A cysteine sits on a strand of the iron transport protein FeoA, in a site bordered by a greasy helix face, a proline-methionine loop and several arginines. Here a nanobody is redesigned against that site. All structures and binding outcomes below are computer predictions, untested at the bench.

Target: MPNNVCLLSDLTPGDSAIITSISEEAPDAVRRRLNDLGFAPGTPITMTRRAPMGDPSMFRLRDYNICLRKSEAQQLHVTTPTSP

Starting nanobody: QVQLVESGGGLVQAGGSLRLSCTASGYSINIILFAWYRQAPGKERELVAAISIGGSTKYADSVKGRFTISRDNTKNTVSLQMDSLKPEDTAVYYCNAIDQDRGGFLAWEFWGQGTQVTVSS

Here is the predicted structure of the unmutated complex.
């Protein structure tokens, strides 16, 4: 599949992506916890909806749903299928 | 684990008022957003009102001017004052909360069991 490299924070409701890496600028504790929760390279993730105030965003990963604020989601690099 | 307990639903005549309340409880909770949603039979669940920890609010167009959301951050309680009720406001009303966990970067969404509001003509 063609790839569009972007940040998890760039997704909009309904978008799916594959996690590629966690930003080198993320604090070690954040990186470690994200890894423990399964935000590993190759993991599919879907942005499902945005909270009423525009933040946080809600994502489906593995068998669970999780909320990330924009500041947290921007620490995750993803690839999406080529589209606008 | 956060539990949400709703109260205040019931049967009311059109033009009347009800006040819904929802209290969040749990260990070391920090509710960054409360919201009320509603679902009428055969319809999708829809946002009614939301309030952030900082006090910012959002309302569905259909309830603006009639409903008021408020929160007490000390008690972790959200309320919805519903005035000028109409039969079309009849629905199950759900309390919704987003709790930000220790560490400050992850959050989790919780739902109450729902409380019935019935507005008779």
């Amino acid at each position: 599949m063609p790839n569009n490299v972007c940040l998890l924070s760039d997704l909009t409701p309904g978008d799916s992506a594959i996690i590629t890496s966690i930003s080198e600028e993320a604090p070690d504790a954040v990186r470690r916890r994200l890894n423990d929760l399964g935000f590993a390279p190759g993991t599919p993730i879907t942005m499902t909806r945005r909270a009423p105030m525009g933040d946080p965003s809600m994502f489906r990963l593995r068998d669970y749903n999780i909320c990330l604020r924009k500041s947290e989601a921007q620490q995750l690099h993803v690839t999406t299928p080529t589209s606008p | 684990q956060v539990q949400l307990v709703e109260s205040g639903g019931g049967l009311v005549q059109a033009g009347g008022s009800l006040r819904l309340s929802c209290t969040a409880s749990g260990y070391s909770i920090n509710i960054i957003l409360f919201a009320w949603y509603r679902q009428a039979p055969g319809k999708e669940r829809e946002l009614v009102a939301a309030i952030s920890i900082g006090g910012s609010t959002k309302y569905a167009d259909s309830v603006k001017g009639r409903f008021t959301i408020s929160r007490d951050n000390t008690k972790n309680t959200v309320s919805l004052q519903m005035d000028s009720l109409k039969p079309e406001d009849t629905a199950v009303y759900y309390c919704n909360a987003i709790d930000q966990d220790r560490g400050g970067f992850l959050a989790w969404e919780f739902w109450g069991q729902g409380t019935q509001v019935t507005v008779s003509s």

Residues are numbered sequentially along each chain, not by an antibody scheme. At the start, the nanobody's CDR3 loop hydrogen-bonds backbone to backbone with that cysteine, FeoA's Cys67, while CDR1, CDR2 and the framework surround FeoA's Pro52. Each mutant is built on the best design so far and compared with it.

## Mutant 1: positions 56, 58, 109

The nanobody gets tryptophan in place of Ser56, leucine in place of Lys58 and phenylalanine in place of Glu109. Ser56 grazes FeoA's Met53, Lys58 hydrogen-bonds to its Pro52 backbone, and Glu109 salt-bridges its Arg49. The predicted effect on binding is strongly unfavorable. No reliable pose emerges, perhaps because polar anchors are lost.

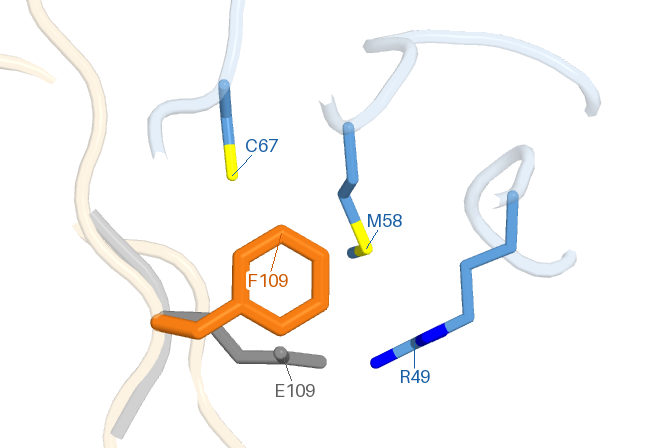
Phenylalanine in place of Glu109, overlaid on the earlier pose near Arg49, with the old side chain gray, the new orange and FeoA blue. Dashes in these pictures mark polar contacts in a single prediction; the discussion ignores those that don't recur across predictions.

## Mutant 2: positions 105, 107

CDR3 takes isoleucine in place of Phe105, which touches FeoA's Val30, Arg33 and Glu72, and methionine in place of Ala107, the backbone partner of FeoA's Cys67. The mutations leave predicted affinity about the same. Ile105 keeps only Val30, while Met107 preserves the hydrogen bond and packs against the target's Pro56 and Cys67 through Arg69. Gains and losses may cancel.

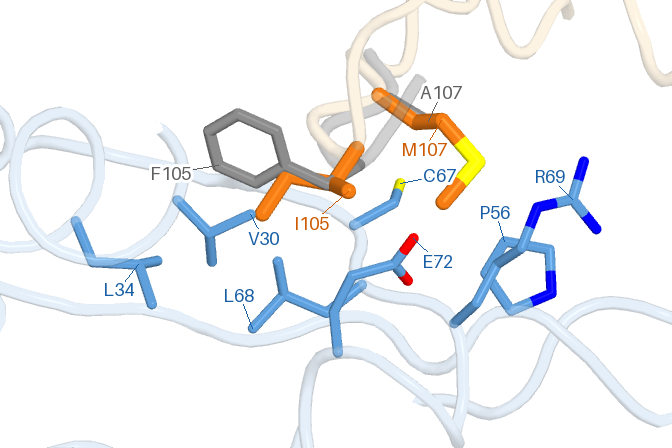
Isoleucine at 105 and methionine at 107, with FeoA's Val30, Pro56 and Cys67.

## Mutant 3: positions 100, 105, 107

The same pair returns with glutamate in place of Gln100, a CDR3 residue brushing FeoA's Arg69 and Glu72. Modelled affinity improves, and all three mutations carry forward. Glu100 forms a salt bridge with Arg69. As the only difference from mutant 2, that added charge is the likely cause.

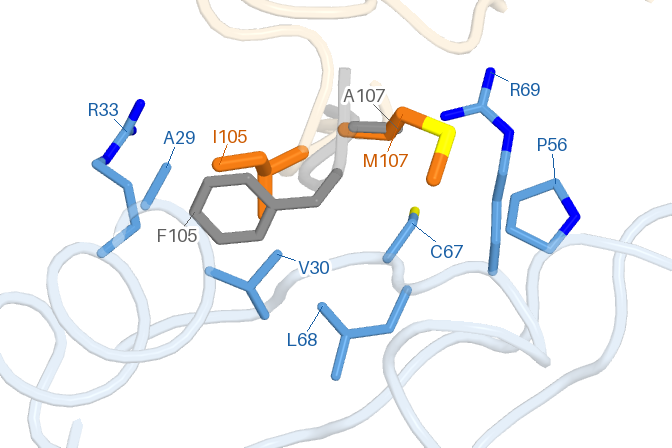
Isoleucine at 105 and methionine at 107, with FeoA's Ala29, Arg33 and Cys67.

## Mutant 4: positions 34, 103

Next come methionine in place of CDR1's Phe34, which has no lasting target contact, and tyrosine in place of CDR3's Gly103, which grazes FeoA's Arg33. For this binder, the pair is predicted to be neutral. Met34 stays out of the interface, and Tyr103 leans on Arg33, apparently adding little.

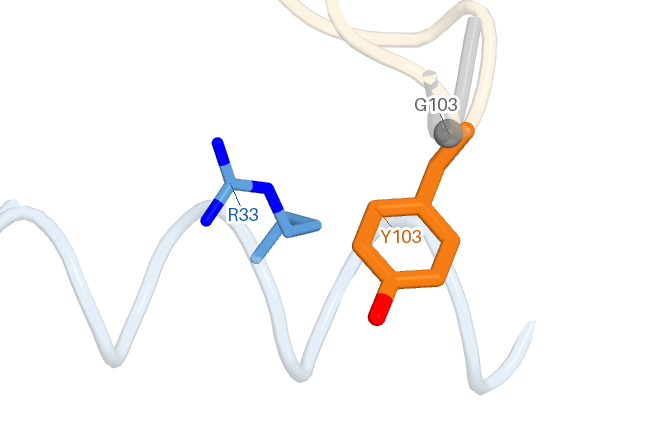
Tyrosine in place of Gly103, beside FeoA's Arg33.

## Mutant 5: positions 103, 108

Tyrosine in place of Gly103 now accompanies phenylalanine in place of CDR3's Trp108, which covers FeoA's Tyr64, Asn65 and Ile66. The computed call is neutral. Phe108 retains only Ile66, a loss that Tyr103's contact with the target's Arg33 may offset.

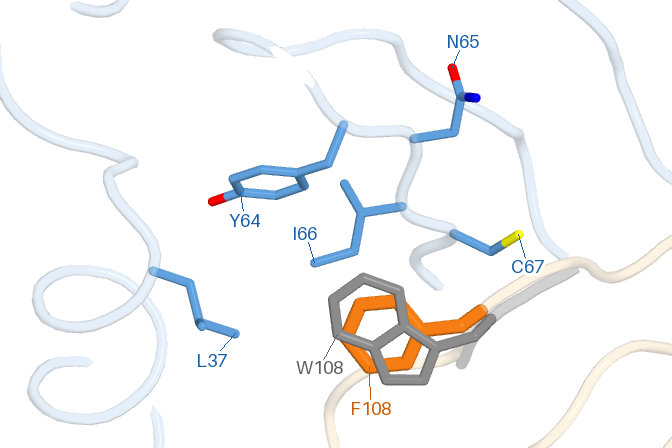
Phenylalanine in place of Trp108, with FeoA's Tyr64, Asn65 and Ile66.

## Mutant 6: positions 33, 50, 105

The nanobody receives serine in place of Leu33, leucine in place of Ala50 and leucine in place of Ile105. The first two old residues touch FeoA's Pro52, and the third its helix. These mutations severely compromise predicted affinity. The model finds no convincing pose. Stripping one side of Pro52 while crowding another could be responsible, though no mutation is isolated.

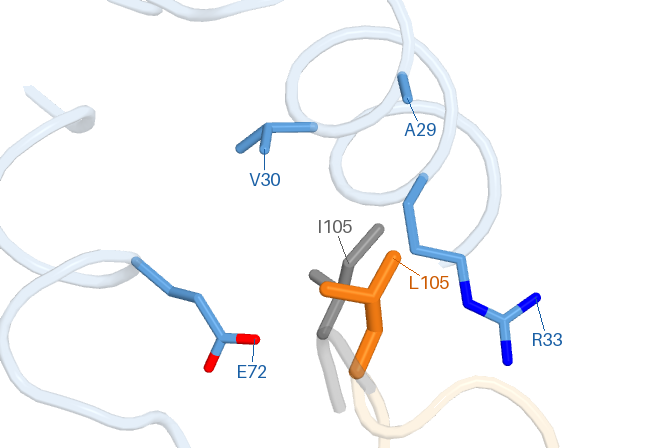
Leucine in place of Ile105, with FeoA's Ala29, Val30 and Arg33.

## Mutant 7: positions 32, 56, 106

This mutant has threonine in place of Ile32, arginine in place of Ser56 and lysine in place of Leu106. Ile32 and Ser56 barely reach the target, whereas CDR3's Leu106 packs against FeoA's Arg33, Leu37 and Ile66. Modelled affinity weakens sharply. Lys106 only skims Arg33, and the nanobody's Ile105 loses FeoA's Val30. A positive charge probably suits neither a greasy patch nor a neighboring arginine.

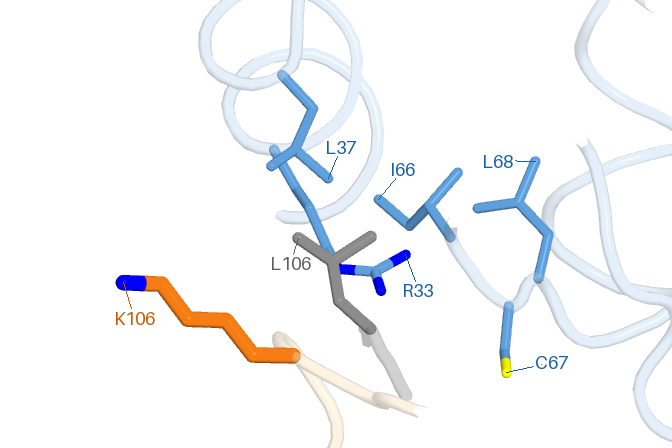
Lysine in place of Leu106, with FeoA's Arg33, Leu37 and Ile66.

## Mutant 8: positions 32, 107

The mutations are tryptophan in place of CDR1's Ile32, which brushes FeoA's Arg69, and threonine in place of Met107, which lies along its Cys67 strand. Together they are expected to hinder binding. Trp32 hardly touches the target, and Thr107 keeps Arg69 but loses the backbone hydrogen bond. A disturbed strand pairing is plausible, since the nanobody's Trp108 also leaves FeoA's Tyr64 and Asn65.

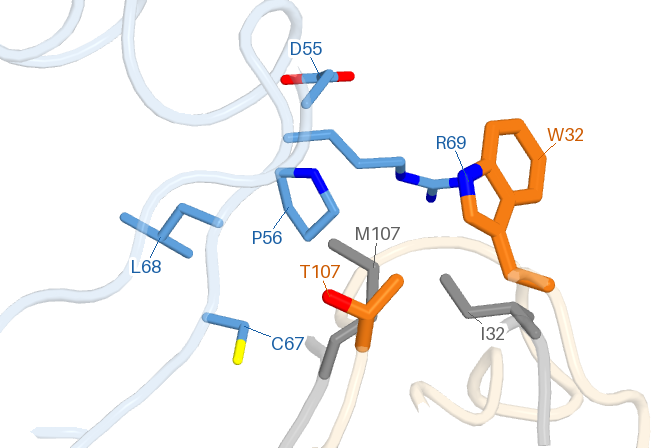
Threonine at 107 and tryptophan at 32, with FeoA's Asp55, Cys67 and Arg69.

## Mutant 9: positions 56, 98, 108

Valine in place of Ser56 joins leucine in place of Ile98 and phenylalanine in place of Trp108. The old residues meet, respectively, FeoA's Met53, its Pro56 and Met58, and its strand around Asn65. The prediction is unfavorable. Val56 and Leu98 keep the same contacts, so suspicion falls on Phe108, which gains the target's Leu37 but drops Tyr64 and Asn65.

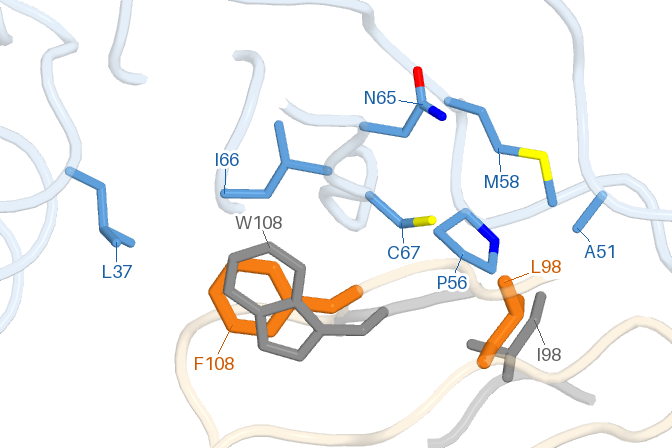
Phenylalanine at 108 and leucine at 98, with FeoA's Leu37, Met58 and Ile66.

## Mutant 10: positions 28, 52

CDR1 takes isoleucine in place of Ser28, which lacks steady target contact, and CDR2 takes threonine in place of Ser52, which rests on FeoA's Met53. The mutations boost predicted affinity, and both are kept. Thr52 still touches Met53, the nanobody's Leu33 lets go of it, and its Leu106 gains FeoA's Leu68. Threonine's extra methyl might suit methionine, but the contacts offer no clear explanation.

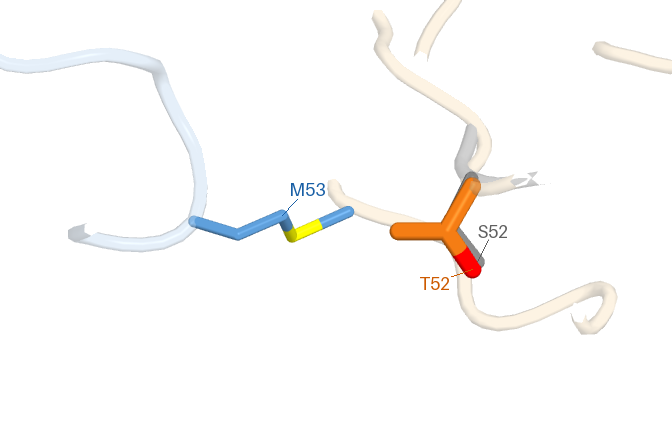
Threonine in place of Ser52, beside FeoA's Met53.

## Mutant 11: positions 107, 108

CDR3 gets aspartate in place of Met107 and phenylalanine in place of Trp108, neighbors that together cover FeoA's Tyr64 through Arg69. Computed affinity falls steeply. No dependable pose remains. Burying a charge where methionine packed is probably costly, and the smaller ring may contribute.

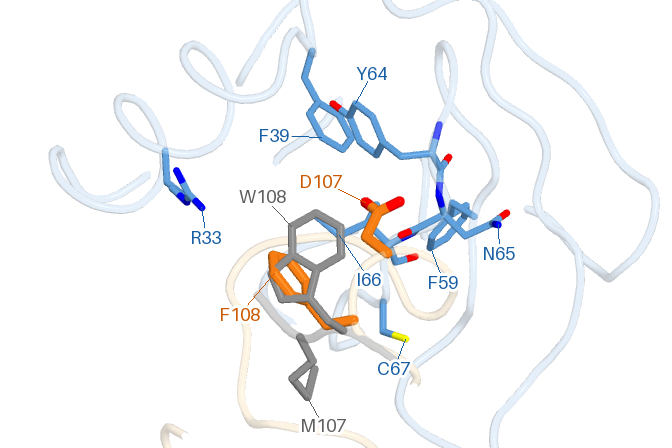
Aspartate at 107 and phenylalanine at 108, overlaid on the earlier pose near FeoA's Tyr64 through Cys67.

## Mutant 12: position 105

The sole mutation is methionine in place of the nanobody's Ile105, which sits on FeoA's Ala29 and Val30. It is predicted to hinder binding badly. Met105 leaves Ala29 and reaches the target's Val30, Arg33, Leu34 and Glu72. The contacts don't explain the drop, and bulky phenylalanine was tolerated earlier, so methionine's flexibility is one guess.

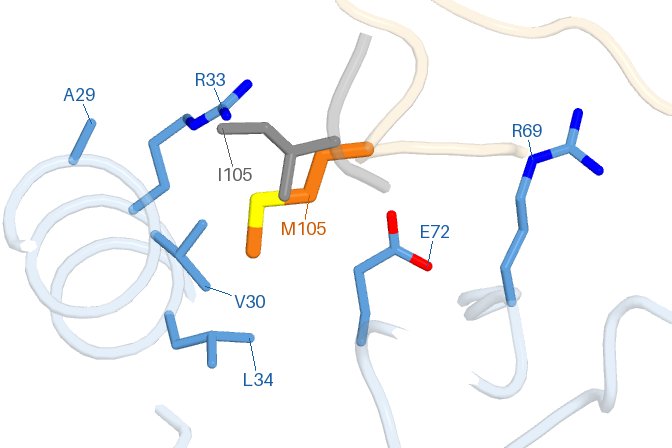
Methionine in place of Ile105, with FeoA's Val30, Arg33, Leu34 and Glu72.

## Mutant 13: positions 104, 109

CDR3 receives aspartate in place of Gly104, whose backbone hydrogen-bonds to FeoA's Arg69, and methionine in place of Glu109, the salt-bridge partner of its Arg49. The computed verdict is strongly unfavorable. Asp104 pairs with FeoA's Arg33, but the nanobody's Asp101 loses that same bridge. Met109 merely packs against Arg49, which also loses its hydrogen bond from framework Tyr37. The polar network seems to unravel.

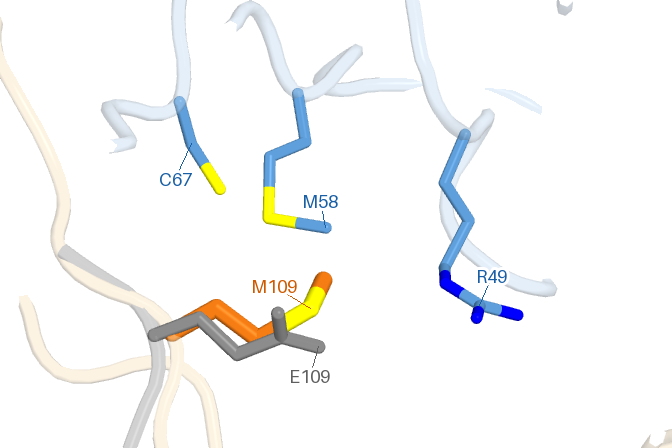
Methionine in place of Glu109, with FeoA's Arg49, Met58 and Cys67.

## Mutant 14: positions 32, 57

The nanobody gets tryptophan in place of Ile32, which skims FeoA's Pro56 and Arg69, and isoleucine in place of Thr57, which skims its Met53. The mutations spare predicted affinity without raising it. Trp32 settles on Met53 and Pro56, while the nanobody's Met107 loses packing with FeoA's Cys67 and Leu68, perhaps an even trade.

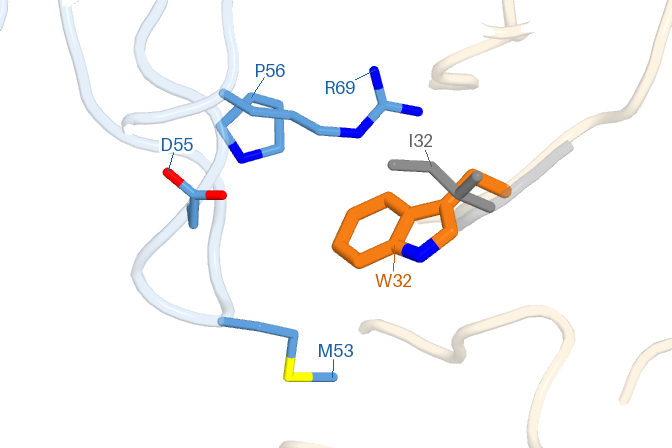
Tryptophan in place of Ile32, with FeoA's Met53 and Pro56.

## Mutant 15: position 108

Phenylalanine in place of the nanobody's Trp108 now appears alone, replacing a ring that spans FeoA's Leu37, Tyr64, Asn65 and Ile66. Modelled affinity weakens. Phe108 holds only Ile66, suggesting that tryptophan's breadth matters, although mutant 5 absorbed the swap in a different background.

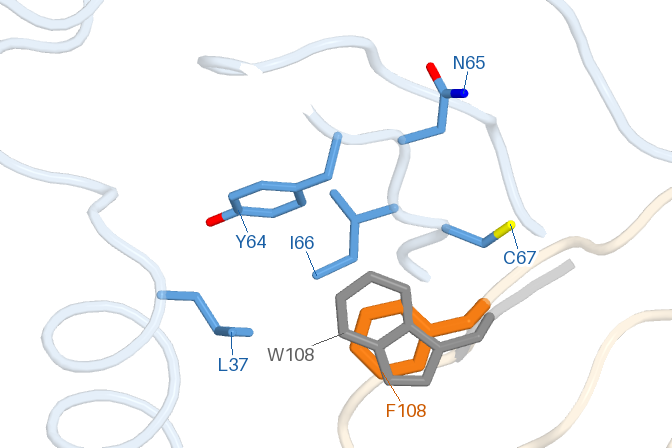
Phenylalanine in place of Trp108, with FeoA's Leu37 and Tyr64 through Cys67.

## Mutant 16: positions 58, 100, 108

This mutant combines valine in place of Lys58, tyrosine in place of Glu100 and phenylalanine in place of Trp108. The old residues engage FeoA's Pro52 backbone, Arg69 and strand, respectively. The set is expected to hinder binding greatly. Val58 cannot make lysine's hydrogen bond, Tyr100 reduces a salt bridge to a hydrogen bond, and Phe108 loses the target's Asn65. New packing elsewhere apparently cannot compensate.

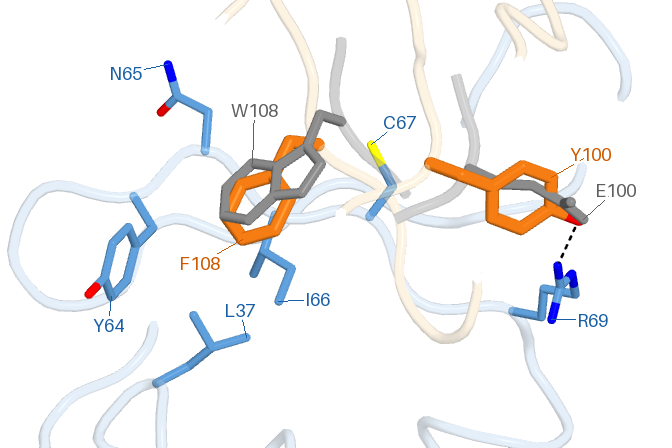
Phenylalanine at 108 and tyrosine at 100, with FeoA's Tyr64, Ile66 and Arg69.

## Mutant 17: position 106

CDR3 takes valine in place of Leu106, which touches FeoA's Arg33, Leu34, Leu37, Ile66 and Leu68. The predicted effect is favorable, and the mutation stays. Val106 gives up Arg33 and Leu34 but keeps the rest. A compact, beta-branched side chain may fit this greasy patch more comfortably and favor an extended backbone beside the target's strand.

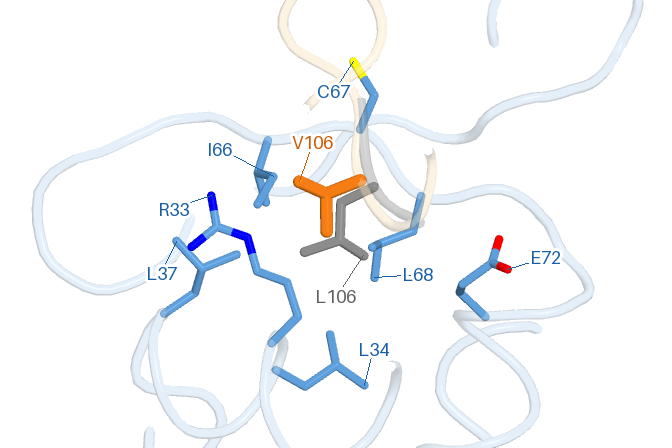
Valine in place of Leu106, with FeoA's Leu37, Ile66 and Leu68.

## What FeoA wants

Mutant 17 is the best design overall, with a confidently modelled interface and predicted binding far better than the start. It carries the new residues Ile28, Thr52, Glu100, Ile105, Val106 and Met107.

Final nanobody: QVQLVESGGGLVQAGGSLRLSCTASGYIINIILFAWYRQAPGKERELVAAITIGGSTKYADSVKGRFTISRDNTKNTVSLQMDSLKPEDTAVYYCNAIDEDRGGIVMWEFWGQGTQVTVSS

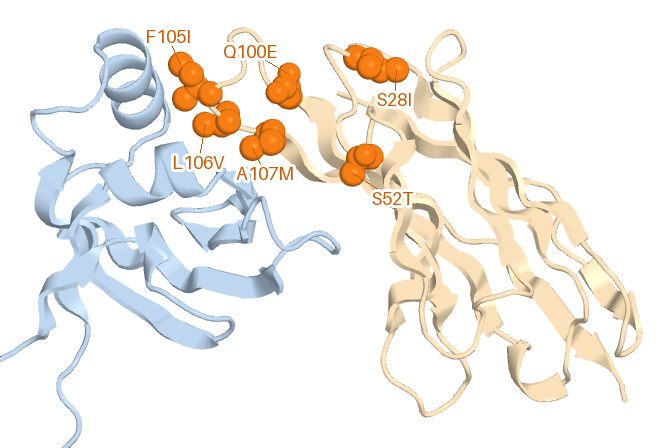
The final complex, with FeoA pale blue, the nanobody pale orange and side chains changed from the start as orange spheres.

The predictions favor a hydrophobic CDR3 stretch paired backbone to backbone with FeoA's Cys67. On the nanobody, that means isoleucine at 105 against the helix, compact valine at 106, an uncharged residue such as methionine at 107, and broad tryptophan at 108. Around it, they favor acids facing the target's arginines: Glu100 for Arg69, Asp101 for Arg33 and Glu109 for Arg49. The nanobody's Leu33, Ala50 and Lys58 seem worth preserving around FeoA's Pro52, though they were only changed in combination.

The models argue against charges at binder positions 106 and 107, methionine at 105, a smaller ring at 108, and trading polar anchors for hydrophobic bulk. Extra contacts alone are no guarantee of better predicted binding.